Student: This site on a nuclear transport factor 2 family protein from Gammaproteobacteria mixes greasy side chains with polar groups. How does a binder cover the first kind without leaving the second short of hydrogen bonds?

The target sequence is: MDESHCRHLIEHYLQAYNRFDIDAMLAVLAHNVRFENHSGGQLTMVTEGIDAFGELARQSAPLFREREQRLLELIFKDGVVLASIGWRGVFAQDIPDGPGAGTELALQGHSEFAFEDGRIVRIVDRS

The starting minibinder, of 87 residues, is: GKTKELPYRVPVETNVGNINFPIFEDDNGKLYIVSQFPPKPGVTEEEVEKEVKKQAEKVKKLVKEKYGEDADVDIVPYEVSRYIFHF

Backbone model:
């Protein structure tokens, strides 16, 4: 799959994420997609398969009234794409004993994307 | 409002797992203590939330020792913070 196609799939995926469109996110994923999240070098979340990924996405999305994965850079290497991501999220509701609704958090991170049969088969987020 | 992660990412070993406590600072200088880790098998959500809160309060105390007792810092509870940076 060429770089233009990889970029298209990633941009479709991120745009769907940013508009809270879970079905559109899933539409570019392989049925056997693997997702990993790493924080500070530690694996903190793993899903195997599109159903588990969809459940995770539906559990996390309602926490925010605004969210964005802003694509900053793509590097294509050895059939994998490395994306530099600026993430932000704005809480939808007051968190008991925590931040209030409307509080914004932001971080910089990276996402690795791998592809199979014209779909995203692996997403590895690191922050 | 842009925030940035501060360099305090040392895992804390506990009975429920090795807890990461990333700390973020917003444009107003307010700090947020976040917790993300895989819990050990066999622990309940109640055990995890109790232990994470206890350890996060220790981290908050360390932040105030470093930046002053009037430092503006909140803990993001684990039931929310575990989903920060996830889909």
């Amino acid at each position: 799959m060429d770089e233009s196609h990889c970029r298209h799939l990633i941009e479709h995926y991120l745009q769907a994420y940013n508009r809270f469109d879970i079905d559109a996110m899933l539409a570019v994923l392989a049925h056997n997609v693997r997702f990993e999240n790493h924080s500070g070098g530690q694996l903190t979340m793993v899903t195997e398969g599109i159903d588990a990924f969809g459940e995770l996405a539906r559990q996390s999305a309602p926490l925010f009234r605004e969210r964005e994965q802003r694509l900053l850079e793509l590097i294509f290497k050895d059939g994998v794409v490395l994306a530099s991501i600026g993430w932000r999220g704005v809480f939808a509701q007051d968190i008991p004993d925590g931040p209030g609704a409307g509080t914004e958090l932001a971080l910089q991170g990276h996402s690795e994307f791998a592809f199979e049969d014209g779909r995203i088969v692996r997403i590895v987020d690191r922050s | 409002g842009k925030t940035k992660e501060l360099p305090y990412r040392v895992p804390v070993e506990t009975n429920v797992g090795n807890i990461n406590f990333p700390i973020f600072e917003d444009d107003n200088g307010k700090l947020y203590i976040v917790s993300q880790f895989p819990p050990k098998p066999g622990v309940t959500e109640e055990e995890v939330e109790k232990e994470v809160k206890k350890q996060a309060e220790k981290v908050k105390k360390l932040v105030k020792e470093k930046y002053g007792e009037d430092a503006d810092v909140d803990i993001v509870p684990y039931e929310v913070s575990r989903y920060i940076f996830h889909f």

Tutor: We can compare each mutant with the parent sequence, meaning the best design so far. All the structures and outcomes are computed predictions, untested by experiment.

Student: Relative to the start, is K4M+V80D a tighter or a looser binder?

Tutor: Far looser, as predicted. Binder K4 only grazes target A106, whereas binder V80 rests against target F91 and I95. The mutant has no reliable pose. Placing a charge against that nonpolar patch is probably costly, though the two substitutions aren't separated.

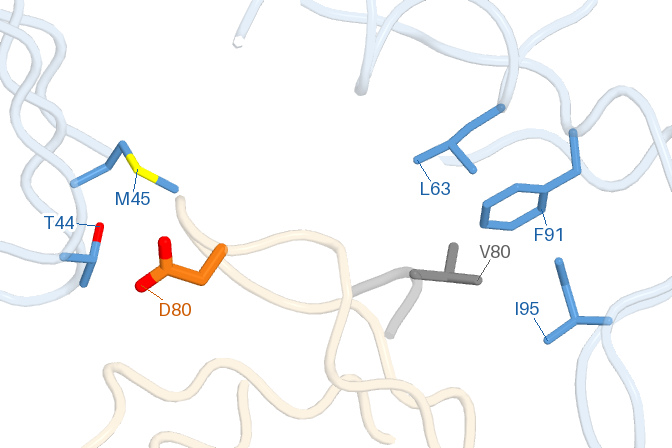
V80D laid onto the parent's pose near target L63, F91 and I95, with the old side chain gray, the new one orange and target residues blue. Throughout, dashed lines are the polar contacts of just the one model drawn; the discussion ignores those that don't recur across predictions.

Student: Would P77V make binding worse or better?

Tutor: Much worse, in the prediction. Binder P77 lies in a loop against target I95, and the mutant can't be placed with confidence. Valine is also nonpolar, so proline's shape or rigidity may be what matters.

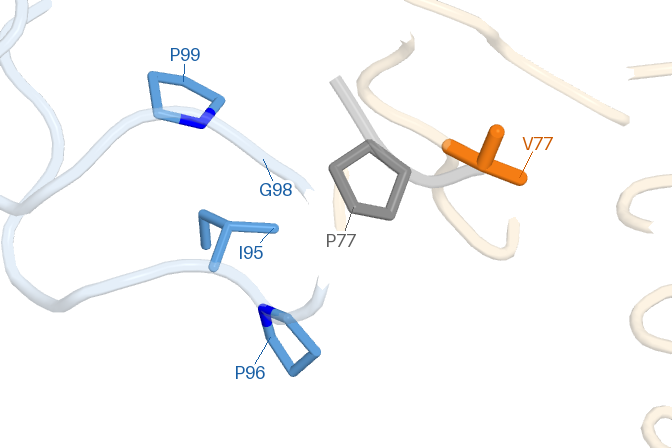
P77V beside target I95, P96, G98 and P99.

Student: Does F24V+I84E give the target a stronger partner?

Tutor: No, a weaker one is expected. Binder F24 meets target L107 and binder I84 meets target W87, while the mutant's placement is uncertain. Shrinking one hydrophobic side chain or charging the other could be responsible.

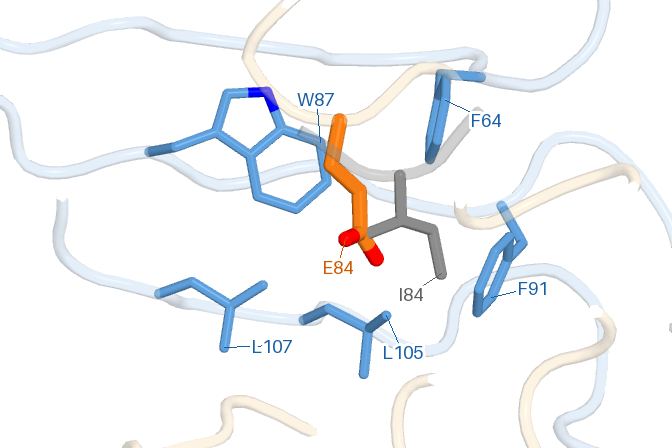
I84E among target F64, W87, F91, L105 and L107.

Student: Is the Y83H version a better binder?

Tutor: Yes, it's predicted to be far better, and it becomes the parent sequence. On the binder's second helix, tyrosine touches target L56, Q59, S60 and L63, and histidine keeps all but L56. Binder Q36 also settles against target S39, and binder F85 against target H110. The smaller ring may let its neighbors seat better.

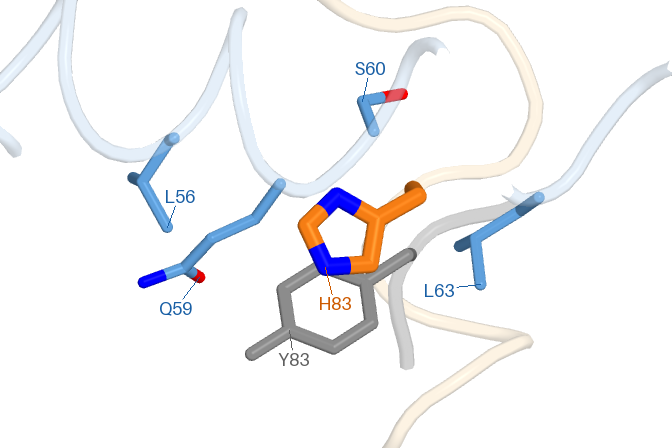
Y83H beside target L56, Q59, S60 and L63.

Student: Relative to that parent, is F87N tighter or looser?

Tutor: Looser, as modelled. The binder's terminal phenylalanine nestles among target F35, M45, F53, L56 and A57. Asparagine makes only glancing contacts, including target Y17, Q69 and D125, which suggests that this end needs nonpolar bulk.

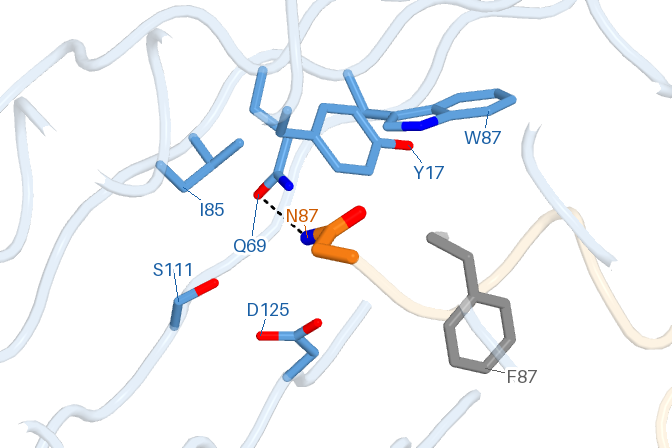
F87N near target Y17, Q69, W87 and D125, with the old binder laid onto the new pose.

Student: Would I75T bind worse or better?

Tutor: Worse, by prediction. Either side chain at this binder strand position only skims target D97, G98 and P99, so direct contacts don't explain it. The effect may be indirect, as binder D74 loses target P99 and binder Y32 loses target L105.

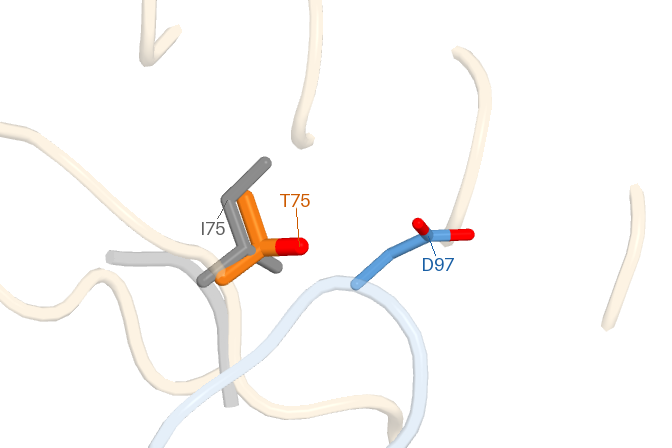
I75T near target D97.

Student: Does D74S+V80Y make a stronger partner?

Tutor: No, it's computed to be weaker. Binder position 74 gives up its contact with target P99. Binder position 80 keeps target I95 but trades F91 for P96. Either lost contact could matter.

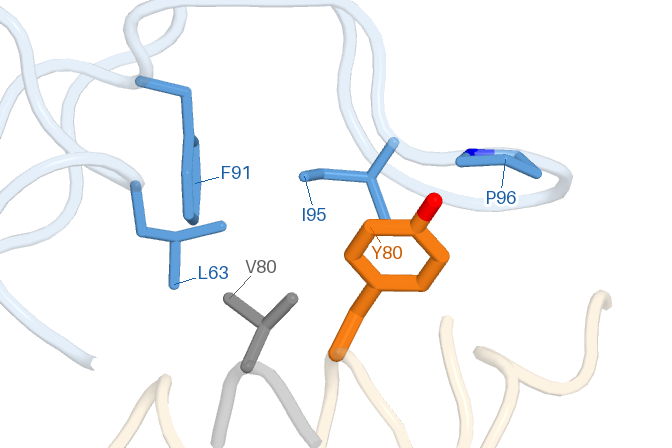
V80Y beside target L63, F91, I95 and P96.

Student: Is V80F a better binder than the parent sequence?

Tutor: No, they're predicted to be on par, so valine stays. Phenylalanine retains target F91 and I95 and reaches L63, but binder R9 loses its hydrogen bond to the backbone of target S127. The patch seems to accept a larger hydrophobe without clear benefit.

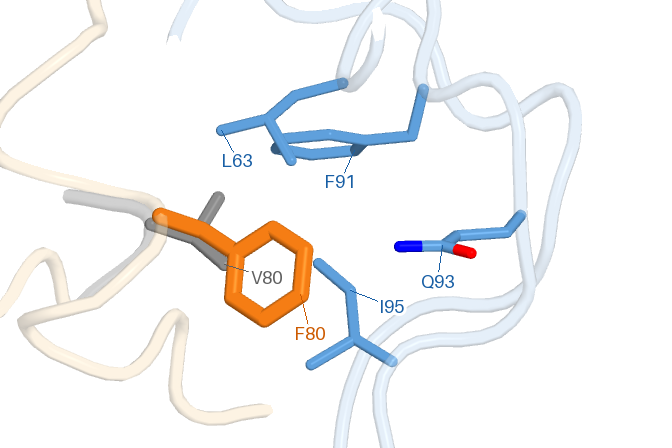
V80F beside target L63, F91, Q93 and I95.

Student: Is T3I tighter or looser?

Tutor: Tighter, in the prediction, and it's carried forward. In the parent, this threonine on the binder's first strand has no steady contact. Isoleucine lies against target P99, T103 and L105, and its backbone hydrogen-bonds to that of target E104. The pose shifts too. A nonpolar side chain plausibly helps hold the two strands together.

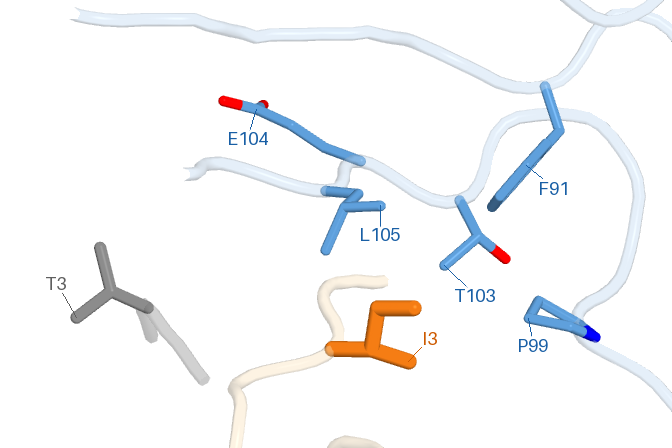
T3I near target P99, T103, E104 and L105, with the old binder laid onto the new pose.

Student: Would P38L+H83Y be worse or better?

Tutor: Neither, as modelled, so the parent stays. Binder P38 just brushes target L43, while leucine leans on L43 and T44. Tyrosine at binder position 83 regains target L56 but loses L63 and a hydrogen bond to S60. The effects may cancel, or histidine may matter less in this parent.

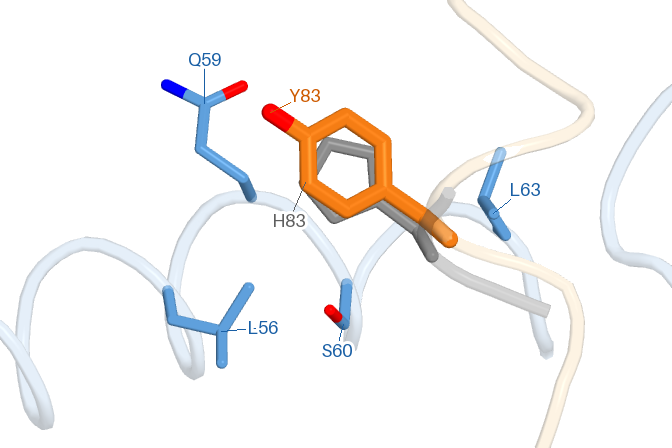
H83Y beside target L56, Q59, S60 and L63.

Student: Does Q36S give the target a stronger partner?

Tutor: No, a far weaker one is predicted. From a binder loop, Q36 hydrogen-bonds to target S39 and lies against T44. Serine scarcely reaches target Q42 and T44. It's still polar, but apparently too short.

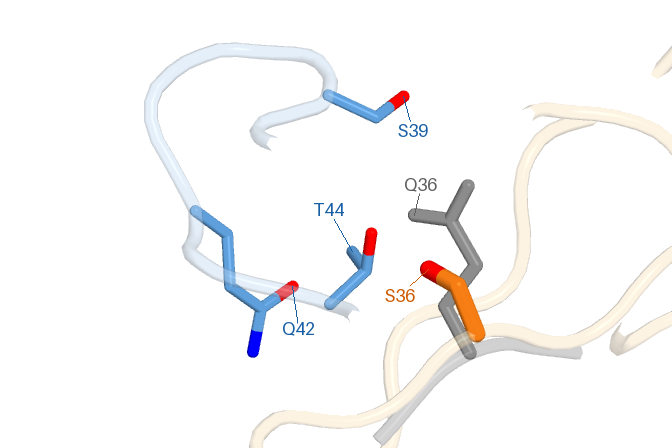
Q36S near target S39, Q42 and T44.

Student: Is the K2E+F87Y version a better binder?

Tutor: No, it's expected to be poorer. Binder K2 lies against target E104, so glutamate brings like charges together. In this parent, binder F87 contacts target Q69, I85, W87, G109 and D125, whereas tyrosine sits by target F35, N37, M45 and L56. Repulsion, relocation or both could explain it.

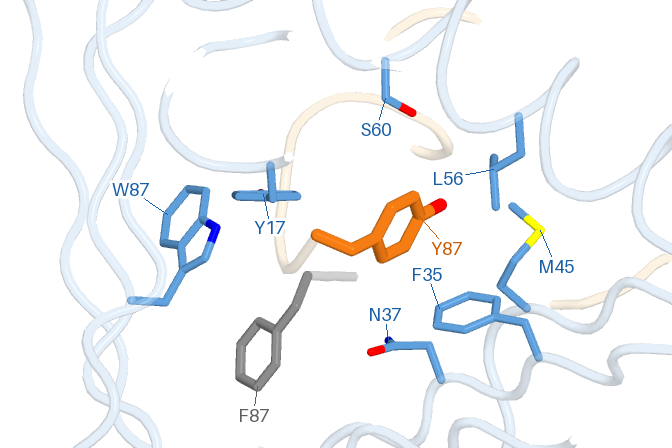
F87Y among target F35, N37, M45, L56 and W87.

Student: Is V80F+F87I tighter or looser than the parent sequence?

Tutor: Tighter, as computed, and both substitutions are kept. Binder position 80 extends from target I95 to L63 and P96. Binder I87 stays against target I85, W87, G109 and D125, adds H110 and S127, and makes a backbone hydrogen bond to target Q69. The earlier tie for V80F hints that isoleucine contributes, but that was a different parent, so the credit belongs to the pair.

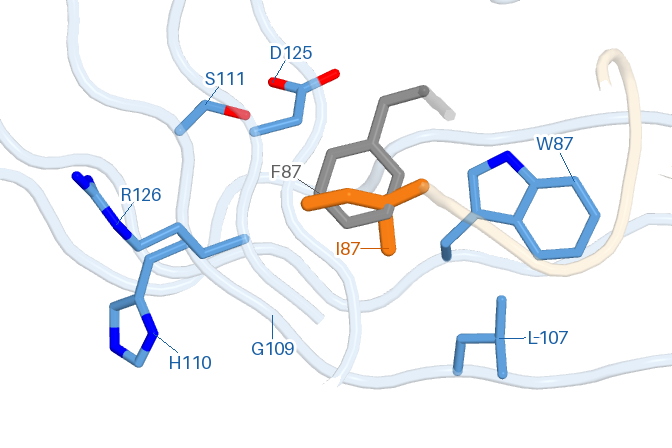
F87I beside target W87, G109, H110 and D125.

Student: Would R9I make binding worse or better?

Tutor: Far worse, the prediction says. From a binder loop, R9 hydrogen-bonds to target S39, while isoleucine merely grazes target G40. Arginine's reach and hydrogen-bond donors probably suit this polar spot.

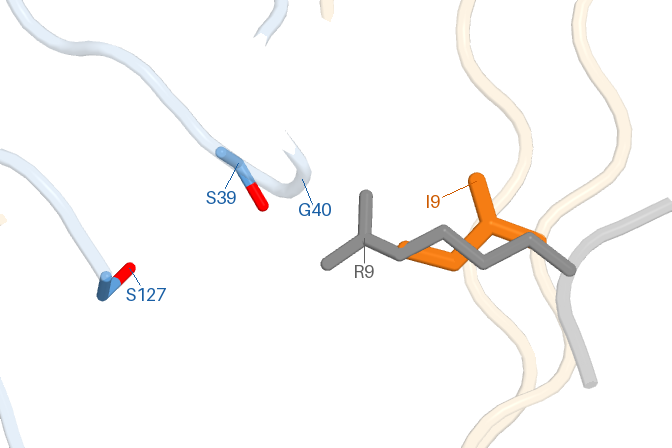
R9I near target S39, G40 and S127.

Student: Does P11I make a stronger partner?

Tutor: No, it's modelled as weaker. Neither residue on the binder's second strand touches the target steadily, so the cause is unclear. Elsewhere, hydrogen bonds disappear between binder N20 and target Q42, and between binder R82 and target Q59.

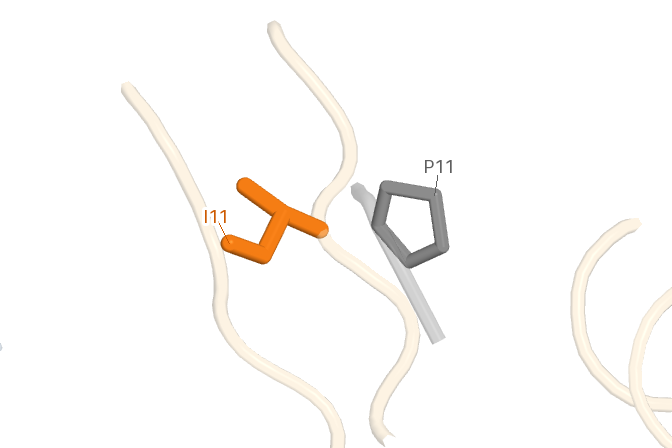
P11I, with no target residue close enough to be drawn.

Student: Is Y32G+H83E a better binder?

Tutor: No, it's predicted to be far poorer, with no trustworthy pose. In the parent, binder Y32 covers target D97, G98 and P99, and binder H83 meets target Q59, S60 and L63. Glycine removes a ring and may loosen its strand, while glutamate adds a charge. Their shares can't be separated.

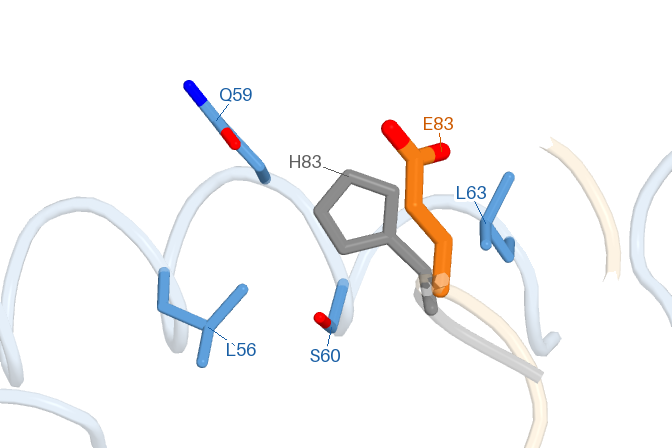
H83E beside target L56, Q59, S60 and L63.

Student: Is I87A tighter or looser?

Tutor: Looser, by prediction. Binder I87 fits against target residues including I85, W87 and H110. Alanine only brushes target Q69 and D125 and loses the backbone hydrogen bond. A methyl group seems too small for the space.

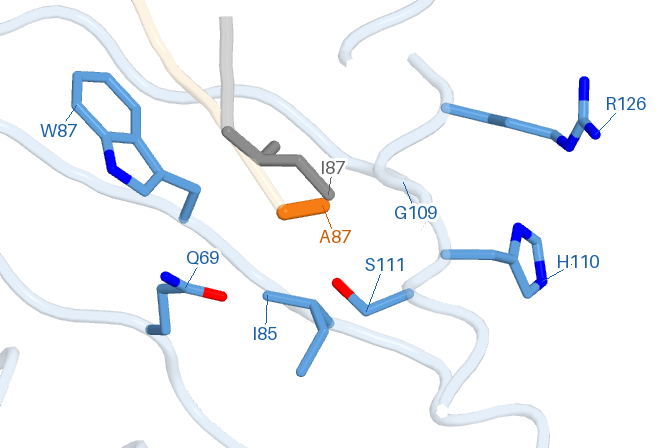
I87A among target Q69, I85, W87 and H110.

Student: Would Y32Q bind worse or better?

Tutor: Much worse, as modelled. The binder's tyrosine covers the target loop from D97 to P99, but glutamine finds no lasting contact. The pose shifts, and binder R9 and Q36 both lose their hydrogen bonds to target S39. The broad ring may help position the whole binder.

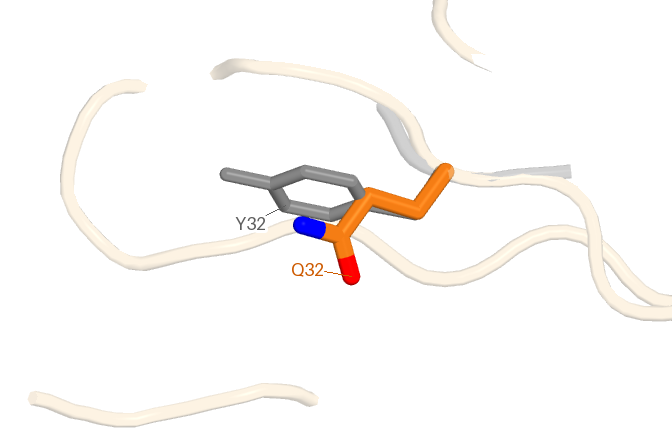
Y32Q, with the old binder laid onto the new pose and no target residue close enough to be drawn.

Student: Does Q36M give the target a stronger partner?

Tutor: No, an equivalent one is predicted, so glutamine stays. Methionine gives up the hydrogen bond but lies against target S39 and T44. Taken with serine's result, this suggests that reach matters more here than polarity.

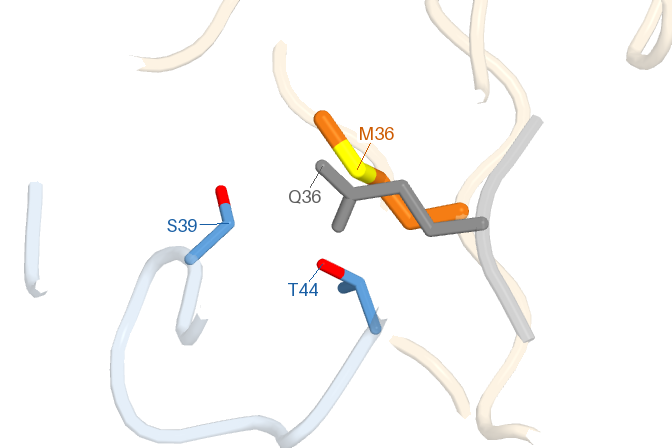
Q36M beside target S39 and T44.

Student: Which design comes out best overall?

Tutor: The one carrying T3I+V80F+Y83H+F87I. It's predicted to bind far better than the start, and its interface is modelled with confidence.

Its sequence is: GKIKELPYRVPVETNVGNINFPIFEDDNGKLYIVSQFPPKPGVTEEEVEKEVKKQAEKVKKLVKEKYGEDADVDIVPYEFSRHIFHI

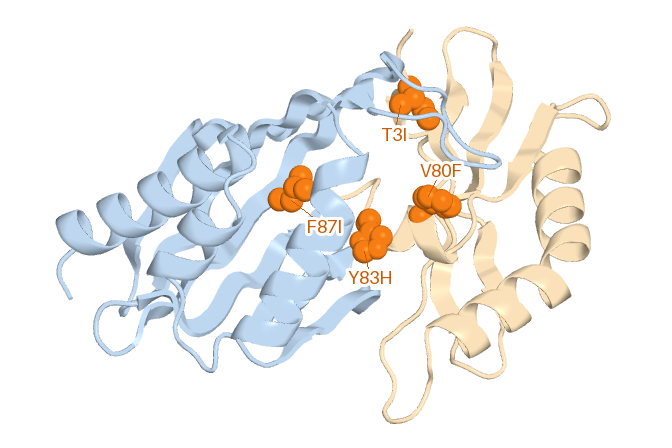
The whole final complex, with the target pale blue, the binder pale orange and side chains that differ from the start as orange spheres.

Student: So what does this target want from a binder?

Tutor: The predictions favor nonpolar anchors: binder I3 against target P99, T103 and L105, the ring of binder Y32 over the target loop at D97 to P99, and binder I87 by target I85 and W87. Binder position 80 takes valine or phenylalanine against target I95, with phenylalanine accompanying I87 in the best design.

Around target S39 they favor long binder side chains, with arginine at 9 and glutamine or methionine at 36. Histidine at binder position 83 suits target Q59, S60 and L63, although tyrosine together with P38L does about as well.

They disfavor shortening binder position 36, putting alanine or asparagine at 87, and the tested replacements of R9, Y32, I75 and the prolines at 11 and 77. New acidic side chains at binder positions 2, 80, 83 and 84 also look risky, though each comes with a second substitution that may share the blame.